The target is a DUF3717 domain-containing protein from Burkholderia.

Target sequence: MEASVVSIEQVEAAINAWRARRPSTDGDAKLCREARLLAEPYAWMIMNRQAQIALAALTDEQRTALDGRSV

Starting nanobody, numbered sequentially along the chain: EVQLVESGGGLVQPGGSLRLSCAASGVTDELRAFGWFRQAPGKGREFVATHLDSETSDRTNYADSVKGRFTISRDNAGNSVYLQMNSLRAEDTAVYYCLFVGPASSPDEILEFYWGQGTQVTVSS

The two are predicted to dock like this:
């Protein structure tokens, strides 16, 4: 089955996976590029109280990052 | 550090207009998620308008109660956010807060939420 939406929990989990995989090396809390790309839909969903977002609303890079693949 | 200052509130008659401004400092270009929220006496803070503007996205959302009357916008050259409020009604009376959402400065958080001090809007005859 093909998922047409992703939950805010899936987006958060993907962000946290990238944070663990590529932690900041300069002692600050800066997000790597993949996590920053996902932070956009994450912020949107929080501000608008949306539990889901359509995969079509994500860019190709955001979908790549969501899948755990480097961009 | 990000700092937000709202202005433009005041007393206006029903049917009137106001334009709120939010001047932001310390904002980075990496994530431009902002919005307007309001809090009426005795109520919780409620969503009014949100805007996400990035290299990859340009999205706006409005509360149903303000659609067609309020417009969120921003200064393309600066870090100011605006709310144009037309056809004001008594139920729009509230303290209006701007919100900016950016990357967290703590390893325990993903996002950081920055709120302004608020500006009072009173709609009364």
């Amino acid at each position: 089955m093909e998922a047409s939406v992703v939950s805010i929990e899936q987006v958060e989990a993907a962000i946290n996976a990238w944070r663990a995989r590529r932690p900041s090396t300069d002692g600050d809390a800066k997000l790597c590029r993949e996590a920053r790309l996902l932070a956009e839909p994450y912020a949107w969903m929080i501000m608008n109280r949306q539990a889901q977002i359509a995969l079509a609303a994500l860019t190709d890079e955001q979908r790549t990052a969501l899948d755990g693949r480097s961009v | 550090e990000v700092q937000l200052v709202e202005s433009g509130g005041g007393l206006v008659q029903p049917g009137g207009s106001l334009r709120l401004s939010c001047a932001a400092s310390g904002v980075t270009d990496e994530l431009r998620a902002f919005g307007w929220f309001r809090q009426a006496p005795g109520k919780g803070r409620e969503f009014v308008a949100t805007h996400l503007d990035s290299e990859t996205s340009d999205r706006t959302n409005y509360a149903d109660s303000v659609k067609g009357r309020f417009t969120i916008s921003r200064d393309n050259a600066g870090n100011s956010v605006y709310l144009q409020m037309n056809s004001l009604r008594a139920e729009d009376t509230a303290v209006y807060y701007c919100l900016f959402v950016g990357p967290a400065s703590s390893p325990d958080e993903i996002l950081e939420f920055y709120w302004g001090q608020g500006t009072q809007v009173t709609v009364s005859s």

All structures and effects on binding described here are computed predictions, not measurements.

## Variant 1: positions 30 and 112

The binder takes aspartate in place of Glu30, which grazes target Arg36 from CDR1, and aspartate in place of Glu112, a CDR3 residue with no stable contact. The pair is predicted to improve binding, and this variant becomes the parent.

Asp30 forms a salt bridge with Arg36, so the shorter side chain may position the same charge better. Asp112 stays off the target. Binder Leu31 loses target Glu40, and binder Glu109 loses its backbone hydrogen bond to target Arg19.

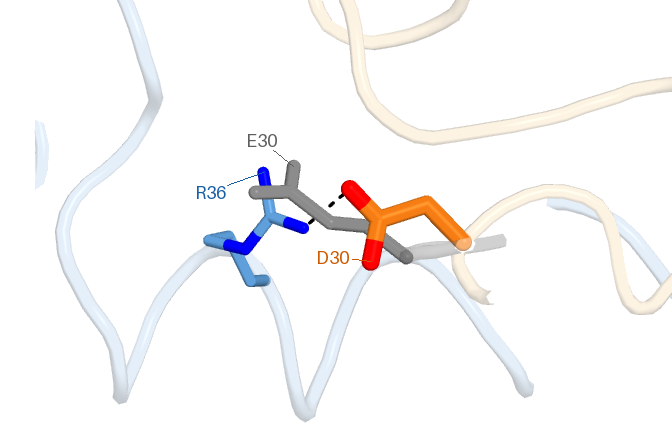
Aspartate in place of Glu30 beside Arg36, with the old side chain in gray, the new one in orange and target residues in blue. Each close-up shows one of several predicted models, with close polar atoms joined by dashes; the discussion ignores those that don't recur across predictions.

## Variant 2: positions 33 and 109

Leucine goes in place of Ala33, which rests on target Met47, and glycine in place of Glu109, which only brushes target Arg19 and Leu31. These mutations appear to improve modelled binding, and both are carried forward.

Leu33 reaches target Ala43 and Trp44, while framework Phe37 of the binder gains Met47. Gly109 remains peripheral. The larger side chain plausibly fills a hydrophobic patch on the target helix, although the two mutations are not tested separately.

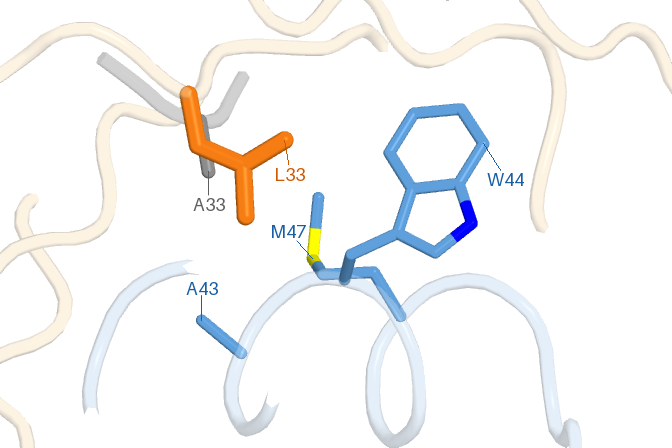
Leucine in place of Ala33, with target Ala43, Trp44 and Met47.

## Variant 3: positions 104 and 105

In CDR3, glutamine goes in place of Ala104 and tryptophan in place of Ser105. The old residues skim a target loop, at Lys30 and Leu31 and at Ala29 respectively. With this pair, predicted binding gets much worse, and the parent is kept.

No reliable pose emerges, so contacts cannot explain the result. There may be too little room here for larger side chains.

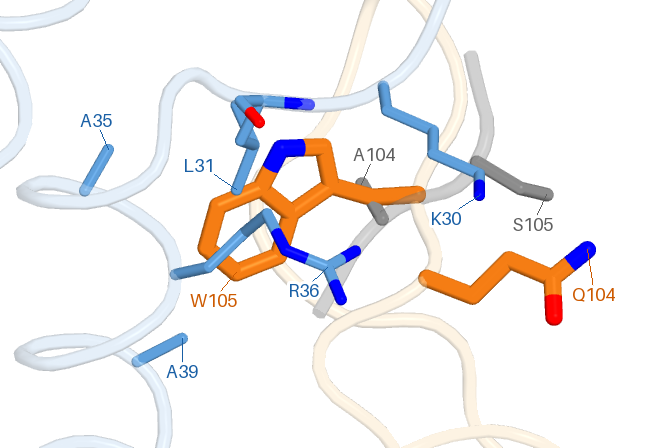
Gln104 and Trp105 laid onto the parent's pose, near target Lys30, Leu31, Ala35, Arg36 and Ala39.

## Variant 4: positions 31, 32 and 99

The binder receives phenylalanine in place of Leu31, which now lacks a stable contact, lysine in place of Arg32, which grazes target Glu40, and histidine in place of Leu99, which lies against target Met47. Against the parent, computed binding is stronger, and all three mutations are carried forward.

Phe31 covers target Ala39, Glu40 and Ala43, His99 keeps Met47, and Lys32 has no lasting contact. Binder Phe47 gains Met47 and binder Ser54 hydrogen-bonds to Glu40, while binder Thr50 loses its bond to target Asn48. The ring at 31 may contribute most, since alanines leave a shallow surface that suits a flat side chain.

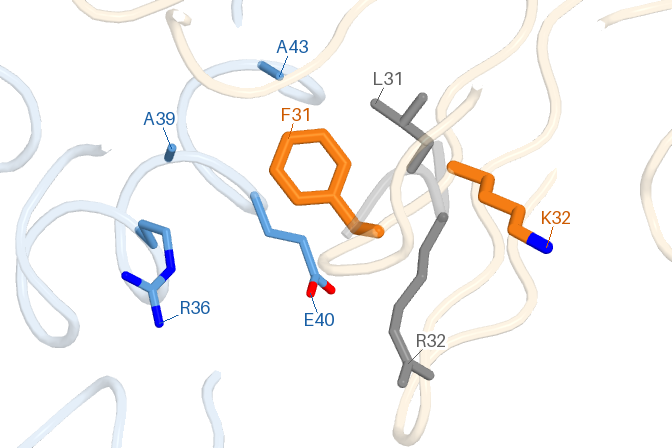
Phe31 and Lys32 in place of Leu31 and Arg32, with target Arg36, Ala39, Glu40 and Ala43.

## Variant 5: positions 31 and 54

Lysine goes in place of both Phe31, which covers target Ala39, Glu40 and Ala43, and Ser54, the CDR2 residue hydrogen-bonded to Glu40. Introducing them lowers predicted affinity, so the parent stands.

Lys54 forms a salt bridge with Glu40, but Lys31 holds no contact, and binder Phe47 and Thr50 leave target Met47. The new charge pair apparently fails to offset the lost nonpolar packing.

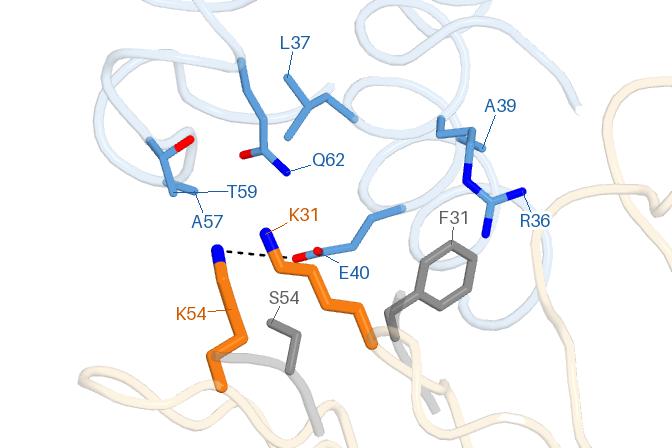
Lysines in place of Phe31 and Ser54, with target residues including Arg36, Ala39 and Glu40.

## Variant 6: positions 101 and 111

This variant has phenylalanine in place of Val101, which lightly touches target Ala43 and Met47, and tryptophan in place of Leu111, which sits against target Tyr42 and Ala43. It is predicted to bind far less strongly than the parent and is dropped.

The model finds no dependable pose. Crowding around Ala43 is possible, but no contacts are available to confirm it.

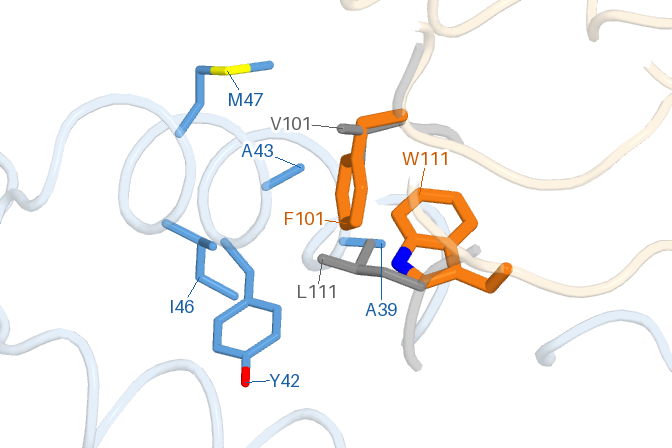
Phe101 and Trp111 laid onto the parent's pose, with target Ala39, Tyr42, Ala43, Ile46 and Met47.

## Variant 7: positions 33, 104 and 109

Valine goes in place of Leu33, which in the parent spans target Ala43, Trp44 and Met47. Serine in place of Ala104 and arginine in place of Gly109 alter residues that merely brush the target. Together they are predicted to impair binding severely, and none is kept.

Val33 retains Ala43 and Met47 but misses Trp44, and binder Phe47 loses Met47. Ser104 makes no stable contact, and Arg109 stays marginal. Valine may be too short, though an arginine near target Arg19 could also be unfavorable.

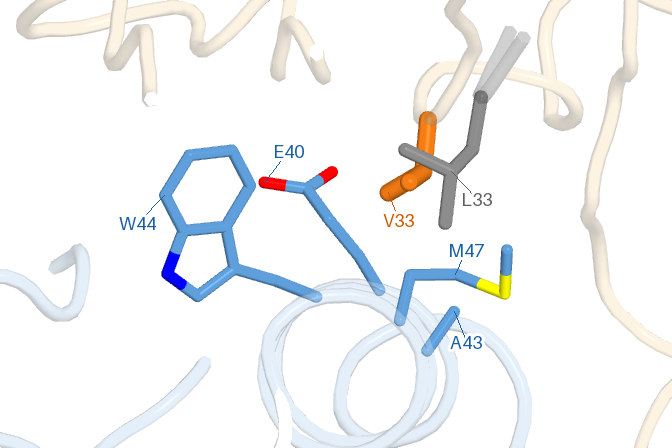
Valine in place of Leu33, with target Glu40, Ala43, Trp44 and Met47.

## Variant 8: positions 31, 104 and 108

The mutations are glycine in place of Phe31 and serine in place of both Ala104 and Asp108. Phe31 lies across target Ala39, Glu40 and Ala43, Ala104 skims the target loop, and Asp108 grazes target Arg19. The combination appears to impair modelled binding greatly, and the parent remains.

Gly31 has no stable contact, and both serines stay peripheral. Binder Phe47 and Thr50 lose target Met47, and binder Ser54 loses Glu40. Removing the ring probably loosens the surrounding contacts too.

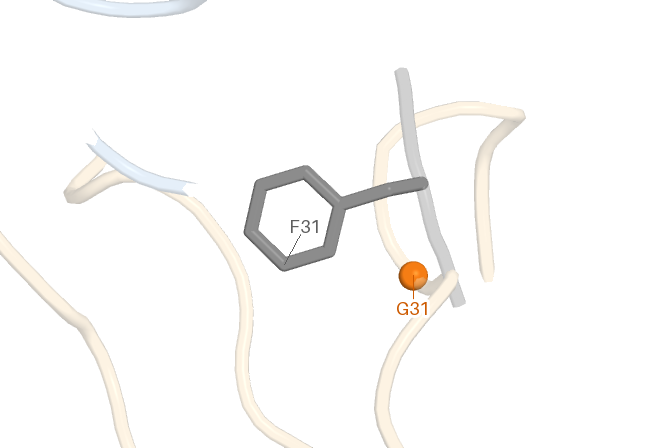
Glycine in place of Phe31, with the parent laid onto the new pose.

## Variant 9: positions 33, 57 and 108

Valine goes in place of Leu33, threonine in place of Ser57, and serine in place of Asp108. The old residues respectively cover target Ala43, Trp44 and Met47, hydrogen-bond to target Glu40, and graze target Arg19. Here predicted binding gets worse, and the mutations are discarded.

Thr57 preserves the bond to Glu40, and Ser108 gains a backbone hydrogen bond to Arg19. Val33, however, touches only Met47, again suggesting that it lacks leucine's reach.

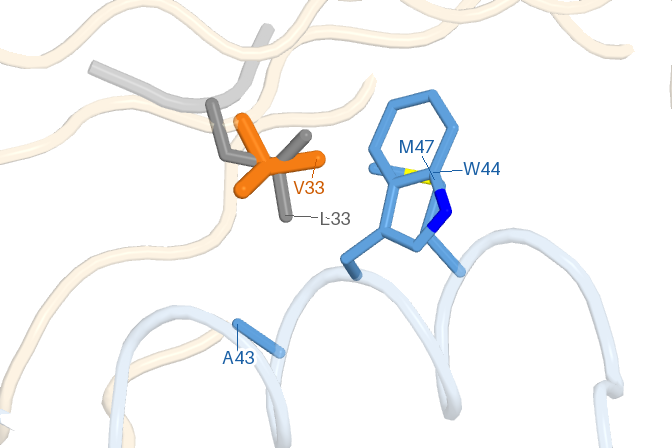
Valine in place of Leu33, with target Ala43, Trp44 and Met47.

## Variant 10: positions 31, 108 and 109

Glycine in place of Phe31, the ring on target Ala39, Glu40 and Ala43, accompanies serine in place of Asp108 and arginine in place of Gly109, both loosely adjacent to target Arg19. Relative to the parent, predicted binding is far weaker, and the variant is set aside.

Gly31 again holds nothing, and positions 108 and 109 remain marginal. Binder Phe47 and Thr50 lose target Met47, and binder Ser57 loses Glu40. The missing ring is the likeliest cause.

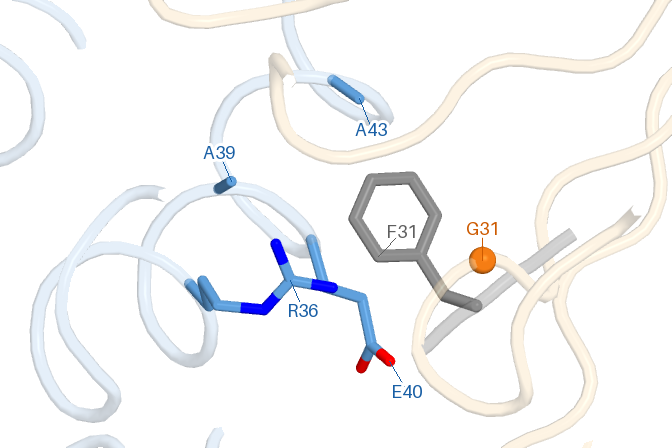
Glycine in place of Phe31, with target Arg36, Ala39, Glu40 and Ala43.

## Variant 11: positions 33, 50 and 52

The binder takes isoleucine in place of Leu33, tyrosine in place of Thr50, and lysine in place of Leu52. All three old residues contact target Trp44, and Leu33 and Thr50 also meet Met47. Introducing the set sharply decreases predicted affinity, leaving the parent in place.

The pose shifts and all three new residues converge on target Glu40, Tyr50 with a hydrogen bond and Lys52 with a salt bridge. None touches Met47, and binder Phe31 leaves Glu40 and Ala43 for target Arg36. The polar gains seem to come at the expense of hydrophobic fit.

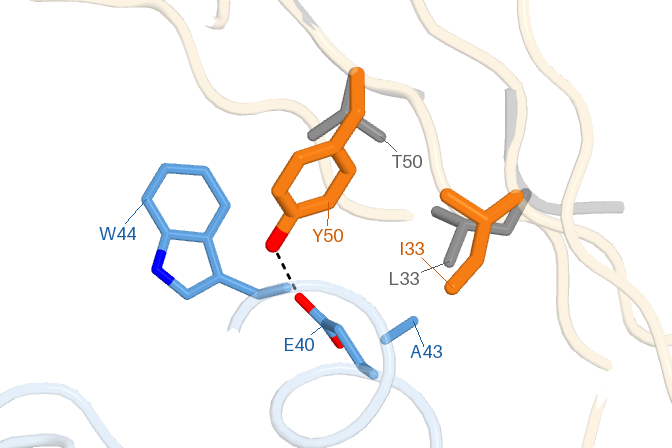
Ile33 and Tyr50 with target Glu40, Ala43 and Trp44, the parent laid onto the new pose.

## Variant 12: positions 31 and 104

Glycine goes in place of Phe31, which covers target Ala39, Glu40 and Ala43, and serine in place of Ala104, at the edge of the target loop. This variant is expected to bind much less strongly than the parent, which is retained.

Ser104 still only skims the loop, while Gly31 makes no lasting contact. The recurring loss with Gly31, whatever accompanies it, points to the ring's importance, although glycine is never tested alone.

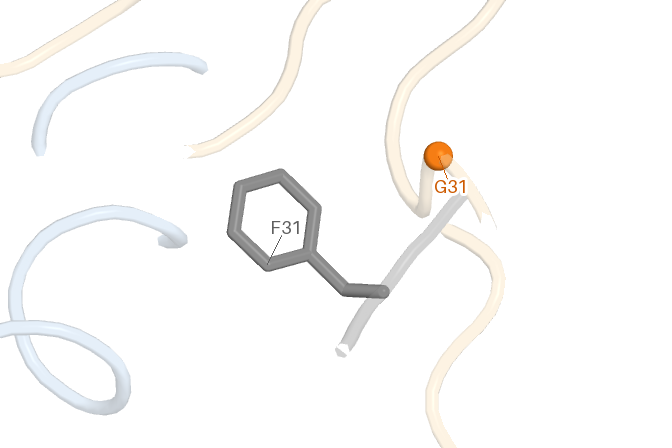
Glycine in place of Phe31, with the parent superimposed on the new pose.

## Variant 13: positions 52 and 108

Proline goes in place of Leu52, which rests against target Glu40 and Trp44, and arginine in place of Asp108, which grazes target Arg19. The pair is predicted to impair binding and is not kept.

Pro52 only brushes Glu40, and Arg108 has no stable contact. The binder shifts, so its Asp29 pairs with target Lys30, its Asp30 loses target Arg36, and its Phe31 and Leu33 lose target Ala43. Proline may both remove packing and distort CDR2.

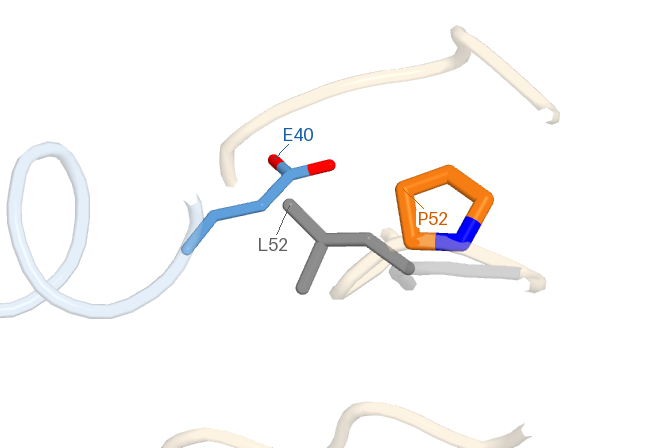
Proline in place of Leu52 near target Glu40, with the parent laid onto the new pose.

## Variant 14: positions 34 and 52

Leucine goes in place of Phe34, which lightly touches target Met47, and glutamine in place of Leu52, the neighbor of target Glu40 and Trp44. These mutations appear to impair predicted binding substantially, so the parent stays.

Gln52 keeps both contacts and adds a hydrogen bond to the Glu40 backbone, but binder Ser54 loses its bond to that residue. Leu34 is off the target. The contacts do not fully explain so large a drop; position 52 may prefer a nonpolar chain, or Phe34 may support the fold.

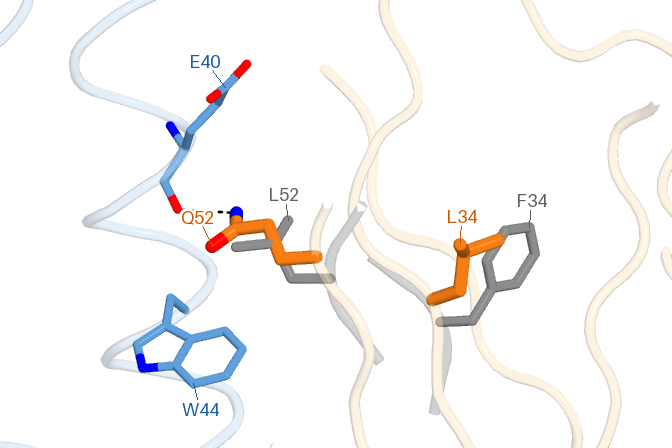
Gln52 and Leu34 in place of Leu52 and Phe34, with target Glu40 and Trp44.

## Variant 15: positions 30 and 56

Serine goes in place of Asp30, the salt-bridge partner of target Arg36, and tyrosine in place of Thr56, which touches target Thr59. With these mutations, computed binding gets much worse, and neither is adopted.

Ser30 only grazes Arg36, which pairs with binder Asp29 instead. Tyr56 lies against target Leu37 and Glu40. The substitute salt bridge may be inferior, or the tyrosine may crowd the area around Glu40.

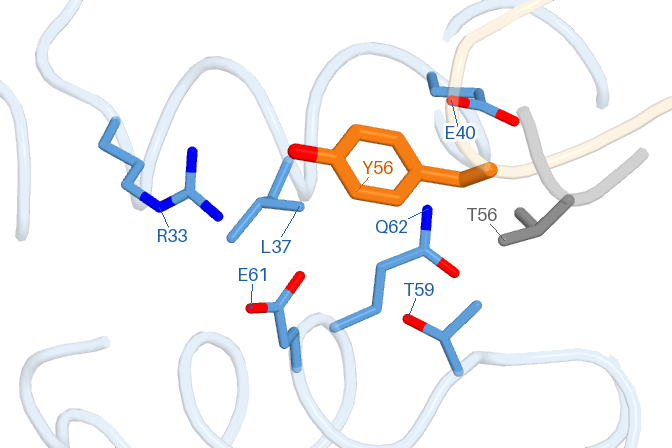
Tyrosine in place of Thr56, with target residues including Leu37, Glu40 and Thr59.

## Variant 16: positions 33 and 50

Tyrosine goes in place of Leu33 and valine in place of Thr50. Both old residues contact target Trp44 and Met47, and Leu33 also meets Ala43. Compared with the parent, predicted binding is far weaker, and the variant is dropped.

Both new residues keep those contacts, and Tyr33 adds a hydrogen bond to the backbone of target Glu40. Only the contact of binder Phe47 with Met47 is lost, so the contacts explain little. Tyrosine may simply be too bulky here.

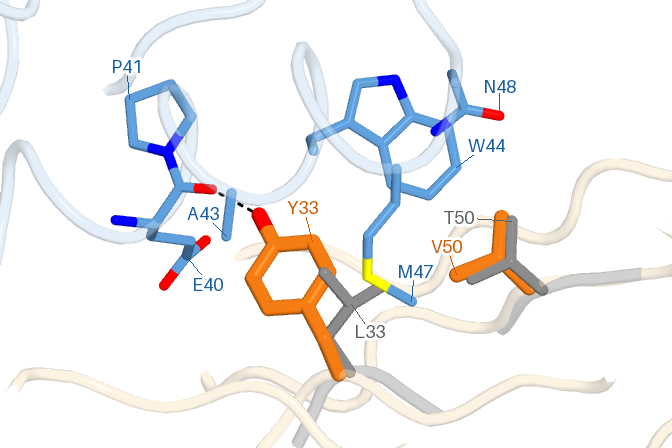
Tyr33 and Val50 in place of Leu33 and Thr50, with target residues including Glu40, Ala43, Trp44 and Met47.

## The resulting design

The best design is variant 4, with a confidently modelled interface and predicted binding far better than the start. It carries Asp30, Phe31, Lys32, Leu33, His99, Gly109 and Asp112.

Final sequence: EVQLVESGGGLVQPGGSLRLSCAASGVTDDFKLFGWFRQAPGKGREFVATHLDSETSDRTNYADSVKGRFTISRDNAGNSVYLQMNSLRAEDTAVYYCHFVGPASSPDGILDFYWGQGTQVTVSS

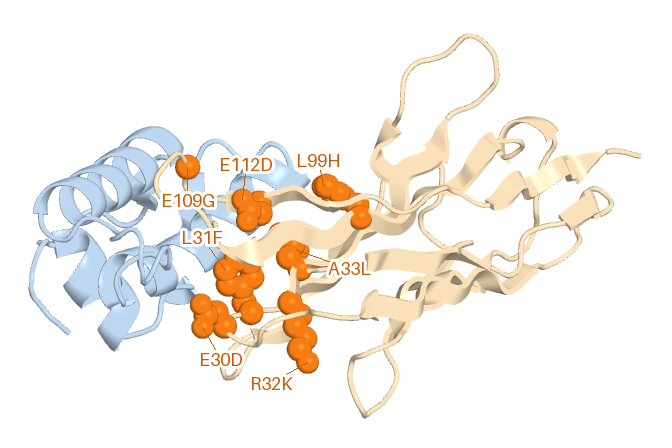
The final complex, with the target in pale blue, the binder in pale orange and the mutated side chains as orange spheres.

## What the target wants

The predictions favor close, mostly nonpolar coverage of the target helix from Ala39 to Met47. On the binder, that means an aromatic ring at 31, leucine at 33 and 52, and a small residue at 50, with Phe37, Phe47 and His99 around target Met47. In CDR3, aliphatic Ile110 and Leu111 cover target Ile15, Tyr42 and Ala43.

The favored polar contacts flank this patch: binder Asp30 with target Arg36, the hydroxyls of binder Ser54 and Ser57 with target Glu40, binder Asn61 with target Asn48, and the backbone of binder Pro107 with target Arg19.

Although no mutation is tested alone, the predictions argue against glycine or lysine at 31, β-branched residues or tyrosine at 33, polar residues or proline at 52, and added bulk at 101 and 111 or at 104 and 105. Bonds from newly introduced side chains to target Glu40 repeatedly accompany weaker predicted binding, so they are a poor reason to disturb the hydrophobic packing.